Mutational analysis of a nanobody against a rubredoxin-like domain-containing protein

The site on this rubredoxin-like domain-containing protein from Bacteroidota posed a mixed chemical problem. Its helices and loops presented alanine, leucine, proline and tryptophan alongside glutamines and charged side chains. A binder had to cover the nonpolar surface while leaving the polar groups with a partner or with access to water.

Target sequence: MPLWFCRVCGLDYDESPWGPDEHTPDHTLCGCCGAEFGYHDATPASARQFRAQWLASGAGWFYPNLRPASWQPAEQLAQIPVAYQ

Starting nanobody (VHH): EVQLVESGGRLVRTGGSLRLSCAASGSTSSISLNGWFRQAPGKEREVVALIPNGFDFTWHADFVKGRFTISRDNAKNTVYLQMNSLKPEDTAVYYCAAVDFEIGKTYWGQGTQVTVSS

The predicted pose of the binder on its target:
Amino acid sequence: MPLWFCRVCGLDYDESPWGPDEHTPDHTLCGCCGAEFGYHDATPASARQFRAQWLASGAGWFYPNLRPASWQPAEQLAQIPVAYQ
Amino acid sequence: EVQLVESGGRLVRTGGSLRLSCAASGSTSSISLNGWFRQAPGKEREVVALIPNGFDFTWHADFVKGRFTISRDNAKNTVYLQMNSLKPEDTAVYYCAAVDFEIGKTYWGQGTQVTVSS
């Protein structure tokens, strides 16, 4: 199955938190940027606004224990879906 | 600490071009990502373009793709934003930023005003 990527920060997921139809968000939080799926990422504008806030605060991980030791932030940002860039 | 100084903002006509510069000084070796943000009156600050350190990759917001280009001159410790085909909606204060992902800190410049007249 194809990977799903956070609309704000590009973190990959095995399953879409927006469901298979991309219309049923589960309202969990992205482990990297902390965006709520179905709220902060509901539109391209809201995703860009939250991304700006996340980057302005130093781009911290919402769940710090999930951060890989060799985290590649540039490669992750490249994964943001084009519609939400 | 990192200090950032923007320059180049001015009044230009619709369709015009402008190049912004962001000179960095201080302890810049720890910076992971450089970027340009903007804030128009009455609006939230938004990301315009990003350039990571050490990767041949740039990111541009959809509303500026094809018109704006971020670049960096590592020898001068300077980040640029080339702005073409300017529109009145591009009017904003433009800020450069430097992000240190390891300590979770973002450094900001003072901002430079860009005004696009119709």

All structures were computed, and each change in binding was a model's rating of the predicted interface, not a measurement. Residues are numbered sequentially along each chain, without an antibody numbering scheme.

In the starting model, the binder's framework lay against the target helix bearing Ala52, Leu55 and Ala56. CDR2 met a second helix around Ala74, and CDR3 reached the loop residues Gly58, Arg67 and Trp71. Each candidate was made from and compared with the baseline, the best design up to that point.

(1) F55N, in CDR2, was predicted to strengthen binding and became the baseline. Phe55 had rested against target Ala74 and Glu75, whereas Asn55 only grazed Gln72 and Glu75. A small polar amide may have suited the neighborhood of a carboxylate better than a hydrophobic ring did.

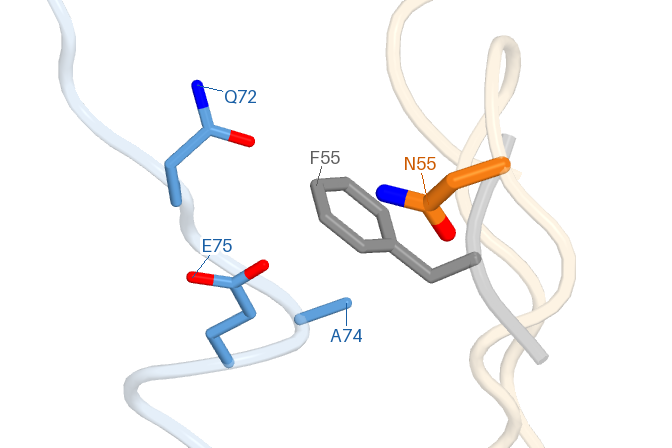
F55N with target Gln72, Ala74 and Glu75, showing the old side chain in gray, the new one in orange and target residues in blue. In every panel, a dashed line is a polar contact in that particular model; some don't hold up in repeat predictions, and the text doesn't count them.

(2) F101D, in CDR3, was far inferior by the score and was discarded. Phe101 had packed against target Ala59, Trp71 and Pro73, with a backbone hydrogen bond to Arg67. The mutant could not be placed reliably, so its contacts were unknown, but a charge would probably be costly to bury in this largely nonpolar patch.

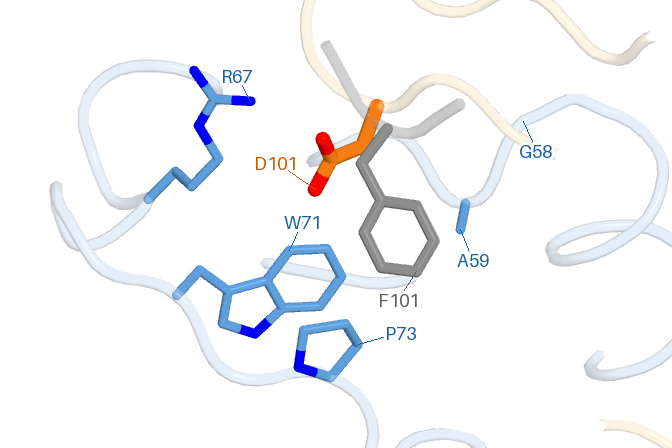
F101D with target Ala59, Arg67, Trp71 and Pro73.

(3) The CDR2 mutation P52S was expected to enhance affinity and was carried forward. Proline's packing on target Ala74 gave way to marginal serine contacts with Gln72 and Ala74. Elsewhere, binder Leu33 gained contact with target Pro73, and binder Val47 left target Ala52. Serine's own contacts did not explain the gain, although removing the rigid proline may have let the loop settle differently.

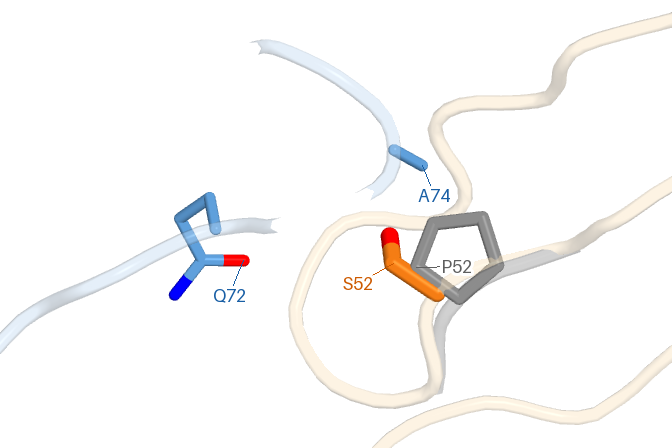
P52S with target Gln72 and Ala74.

(4) With T106M, in CDR3, binding was predicted to weaken greatly, and the baseline stood. Thr106 had hydrogen-bonded to the backbone of target Leu55, Ala56 and Gly58 while packing on Ala56. No dependable pose emerged for the mutant. Methionine is longer and has no hydroxyl, so lost hydrogen bonds and crowding were both plausible causes.

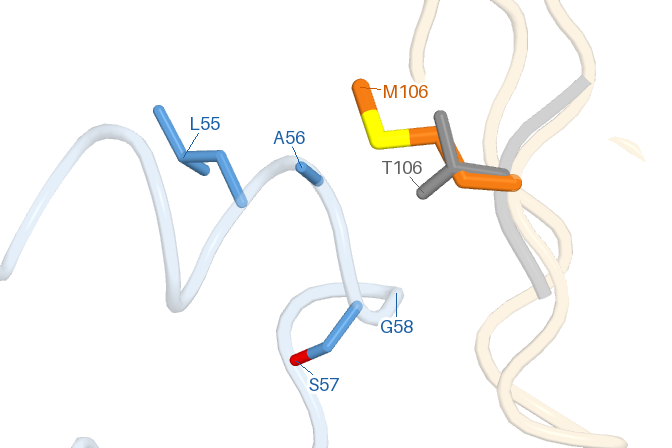
T106M with target Leu55, Ala56, Ser57 and Gly58.

(5) G54E and D56G, made together in CDR2, were superior by the score, and both entered the baseline. Neither original residue had contacted the target consistently, nor did the new Gly56. Glu54 formed a hydrogen bond to target Gln72, while binder Trp59 gained packing on target Ala78 and a hydrogen bond to Gln85. The new contacts or altered loop flexibility could have helped, but neither mutation was tested alone.

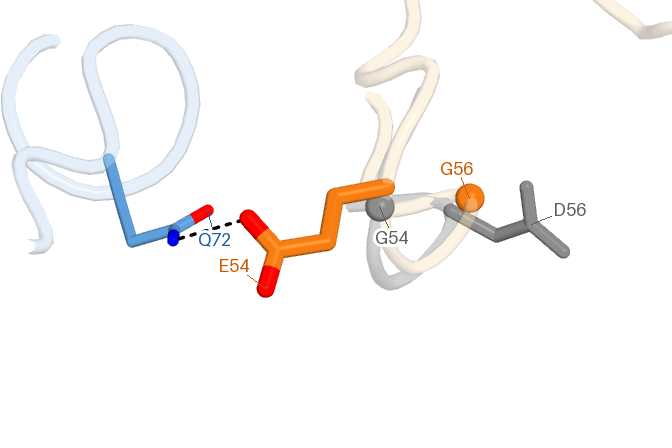
G54E and D56G with target Gln72.

(6) Pairing E54T in CDR2 with V99Y in CDR3 left predicted affinity essentially unchanged, and neither was retained. Thr54 kept the hydrogen bond to target Gln72. Where Val99 had packed only on target Gly58, Tyr99 also reached Ala59 and hydrogen-bonded to the Leu55 backbone, and several framework contacts shifted. The two mutations may each have been neutral or may have offset one another.

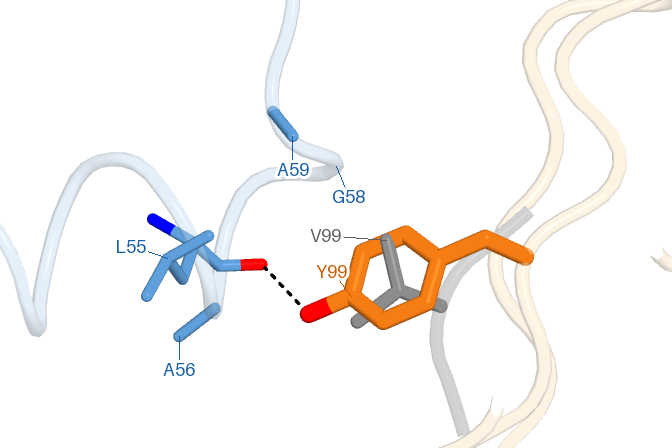
V99Y with target Leu55, Ala56, Gly58 and Ala59.

(7) L33Y, in CDR1, was expected to reduce affinity sharply and was rejected. Like leucine, Tyr33 touched target Pro73, and it added packing on Ala59 and a hydrogen bond to the Leu55 backbone. However, binder Phe37 shifted from target Ala52 to Ala56, binder Val47 left target Arg51, and binder Trp59 lost a hydrogen bond to the target Leu77 backbone. The larger ring may have made its contacts by displacing the rest of the interface.

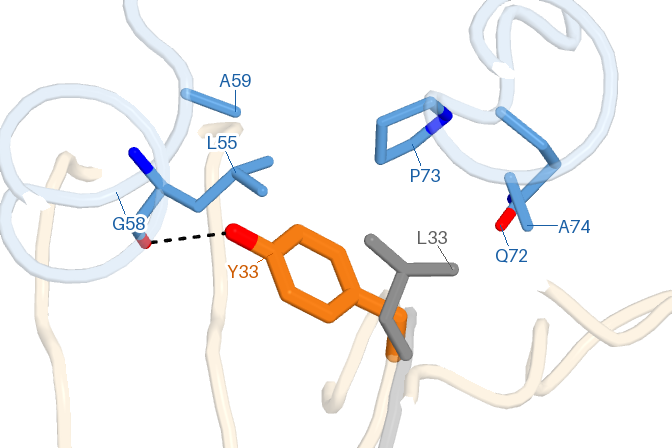
L33Y with target Leu55, Ala59 and Pro73.

(8) The CDR3 mutation E102S was inferior by the score, so glutamate stayed. Glu102 had formed a salt bridge with target Arg67, which the short, neutral serine scarcely reached. Loss of the charge pair was the likely cause, although binder Trp59 also lost its hydrogen bond to target Gln85.

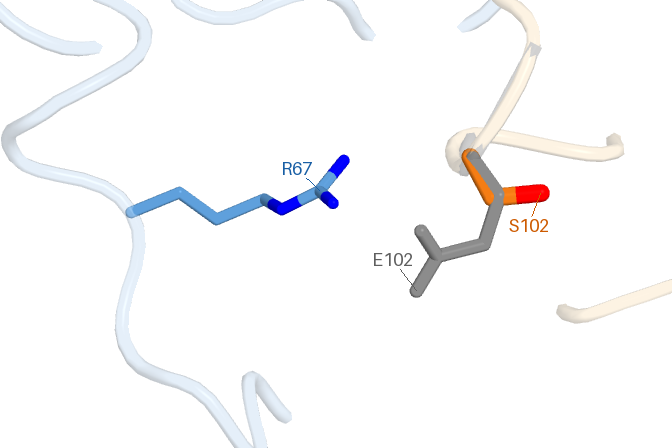
E102S with target Arg67.

(9) F57D, in CDR2, was predicted to weaken binding and was set aside. Phe57 had covered target Ala74, Glu75 and Ala78. Aspartate gave up that packing and placed a negative charge near Glu75, where repulsion probably added to the cost. Binder Trp59 also lost its packing on target Ala78 and its hydrogen bond to Gln85.

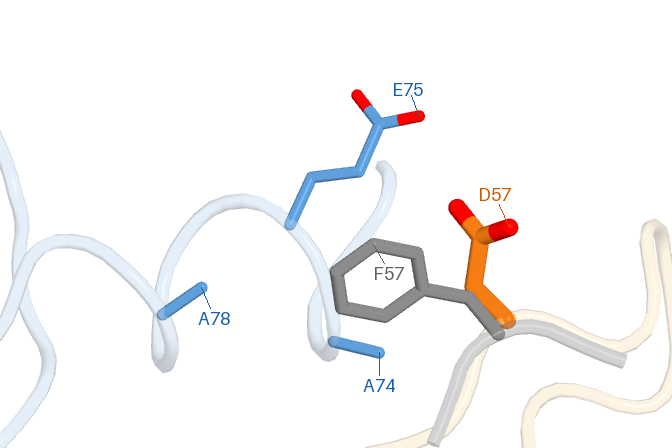
F57D with target Ala74, Glu75 and Ala78.

(10) For F101N, in CDR3, a large reduction in affinity was expected, and the baseline was kept. In the baseline model, Phe101 lay against target Arg67, Trp71 and Pro73. Asn101 contacted Ala59 and Trp71 and hydrogen-bonded to Arg67, but did not pack on Pro73. Hydrogen bonds from binder Trp59 and Asp62 to target Gln85 also disappeared. A polar amide appeared to be a poor substitute for the ring, even with a bonding partner.

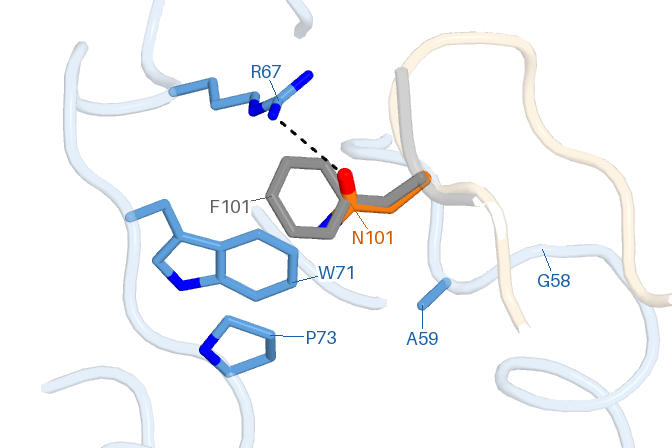
F101N with target Ala59, Arg67, Trp71 and Pro73.

(11) F101A, at the same position, was inferior by the score and was not adopted. The ring's packing gave way to glancing contacts with target Gly58, Arg67 and Trp71. The penalty was milder than with aspartate or asparagine, suggesting that losing the ring carried one cost and introducing a polar group carried another.

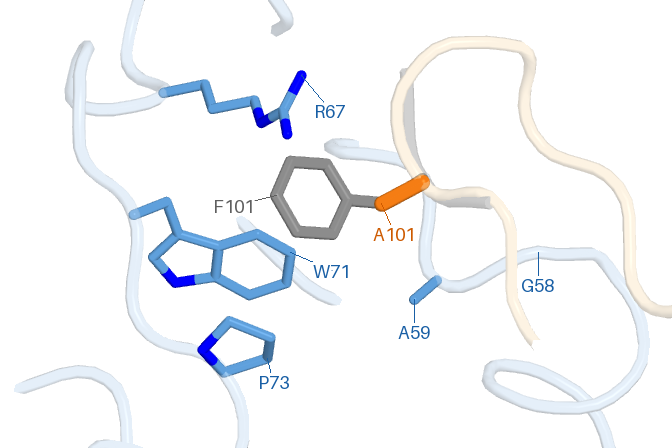
F101A with target Gly58, Arg67, Trp71 and Pro73.

(12) The CDR3 pair V99A and D100N was predicted to weaken binding severely and was dropped. Val99 had packed on target Gly58, which Asp100 only brushed. The mutant complex was too uncertain to interpret. Reduced bulk at binder position 99 or lost charge at position 100 could have contributed, and the two could not be separated.

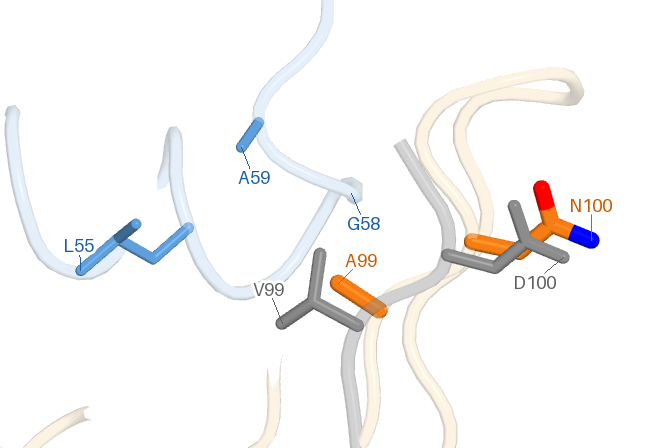
V99A and D100N with target Leu55, Gly58 and Ala59.

(13) V99W, in CDR3, was expected to enhance affinity and joined the baseline. Trp99 preserved valine's contact with target Gly58, added packing on Leu55 and hydrogen-bonded to the Leu55 backbone. Among other shifts, binder Ser52 gained a hydrogen bond to target Gln72. Tyr99 had made the same backbone bond without a net gain, so the indole's packing on Leu55 may have been the difference, although the accompanying E54T clouded that comparison.

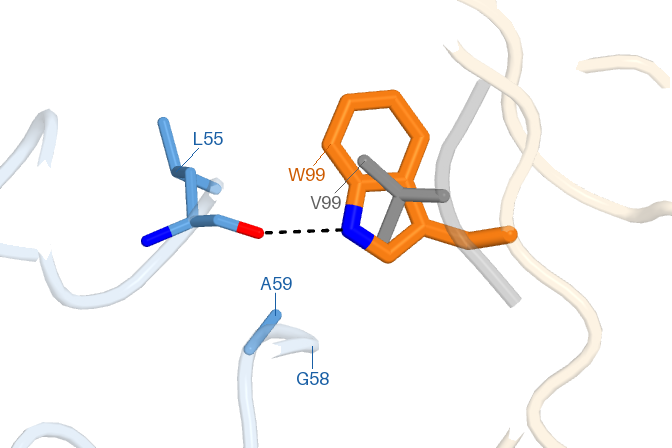
V99W with target Leu55, Gly58 and Ala59.

(14) The CDR2 mutation W59Y was inferior by the score, and tryptophan remained. Trp59 had packed against target Arg51, Ala74 and Leu77 and hydrogen-bonded to Gln85. Tyr59 reached the same residues, but bonded to Arg51 and packed on Gln85. Binder Asp62 and Lys65 gained hydrogen bonds to target Gln85, while binder Val47 and Phe57 lost contact with target Ala52 and Ala74, respectively. The added bonds apparently did not make up for the smaller ring and lost packing.

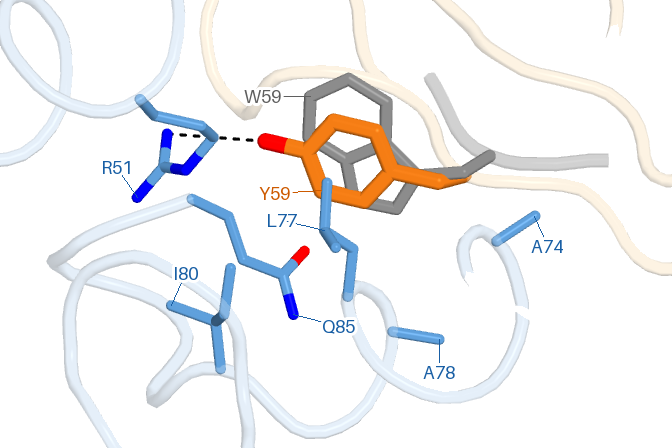
W59Y with target Arg51, Ala74, Leu77 and Gln85.

(15) With F101Q, in CDR3, binding was predicted to weaken greatly, so phenylalanine was retained. Packing on target Ala59, Trp71 and Pro73 was replaced by a faint contact with Arg67. Binder Thr106 regained hydrogen bonds to the target backbone, but binder Phe37, Val47 and Leu50 each lost a helix contact. The result again suggested that this patch was poorly matched by polar side chains.

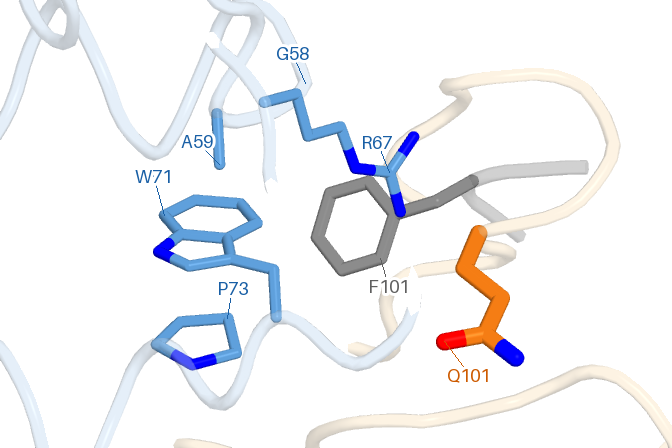
F101Q with target Ala59, Arg67, Trp71 and Pro73.

(16) L33P, in CDR1, was comparable to the baseline by the score and was not carried forward. Leu33 had touched target Pro73, whereas Pro33 made no persistent contact. Binder Ser52 and Glu54 lost their hydrogen bonds to target Gln72, and framework Glu44 gained bonds to target Gln49 and Gln53, perhaps in compensation. Set beside L33Y, this suggested that the position tolerated a lost contact better than added bulk.

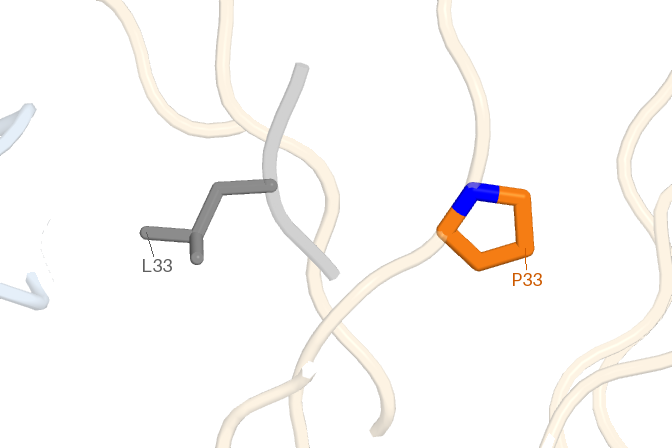
L33P with the old binder laid onto the new pose and no target residue close enough to be drawn.

The best design overall was candidate 13, which carried P52S, G54E, F55N, D56G and V99W. It was far superior to the starting nanobody by the score, and its interface was predicted with confidence.

Final sequence: EVQLVESGGRLVRTGGSLRLSCAASGSTSSISLNGWFRQAPGKEREVVALISNENGFTWHADFVKGRFTISRDNAKNTVYLQMNSLKPEDTAVYYCAAWDFEIGKTYWGQGTQVTVSS

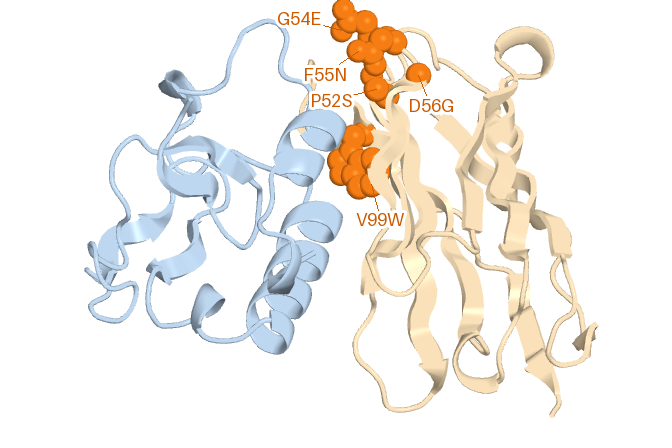
The final complex, with the target in pale blue, the binder in pale orange and side chains that differ from the start as orange spheres.

Taken together, the predictions favored aromatic side chains over the target's nonpolar surfaces. The clearest case was binder Phe101 on target Ala59, Trp71 and Pro73, where every replacement was inferior and polar ones most of all. Binder Trp99 covered target Leu55 and Gly58, while binder Phe57 and Trp59 covered the target helix from Ala74 to Ala78. Binder Phe37, Val47, Leu50 and Trp108 packed on the other helix but were never varied.

Near target Gln72 and Glu75, the predictions favored polar residues in CDR2, where Ser52, Glu54 and Asn55 all formed hydrogen bonds in the final model. They also favored keeping binder Glu102 and Thr106, which in earlier models paired with target Arg67 and the target backbone, respectively, although neither was among the final contacts. They disfavored a negative charge at binder position 57, a bulky ring at 33, methionine at 106 and tyrosine in place of tryptophan at 59. New hydrogen bonds were not enough to improve predicted binding in candidates that disturbed the packing of these aromatic residues.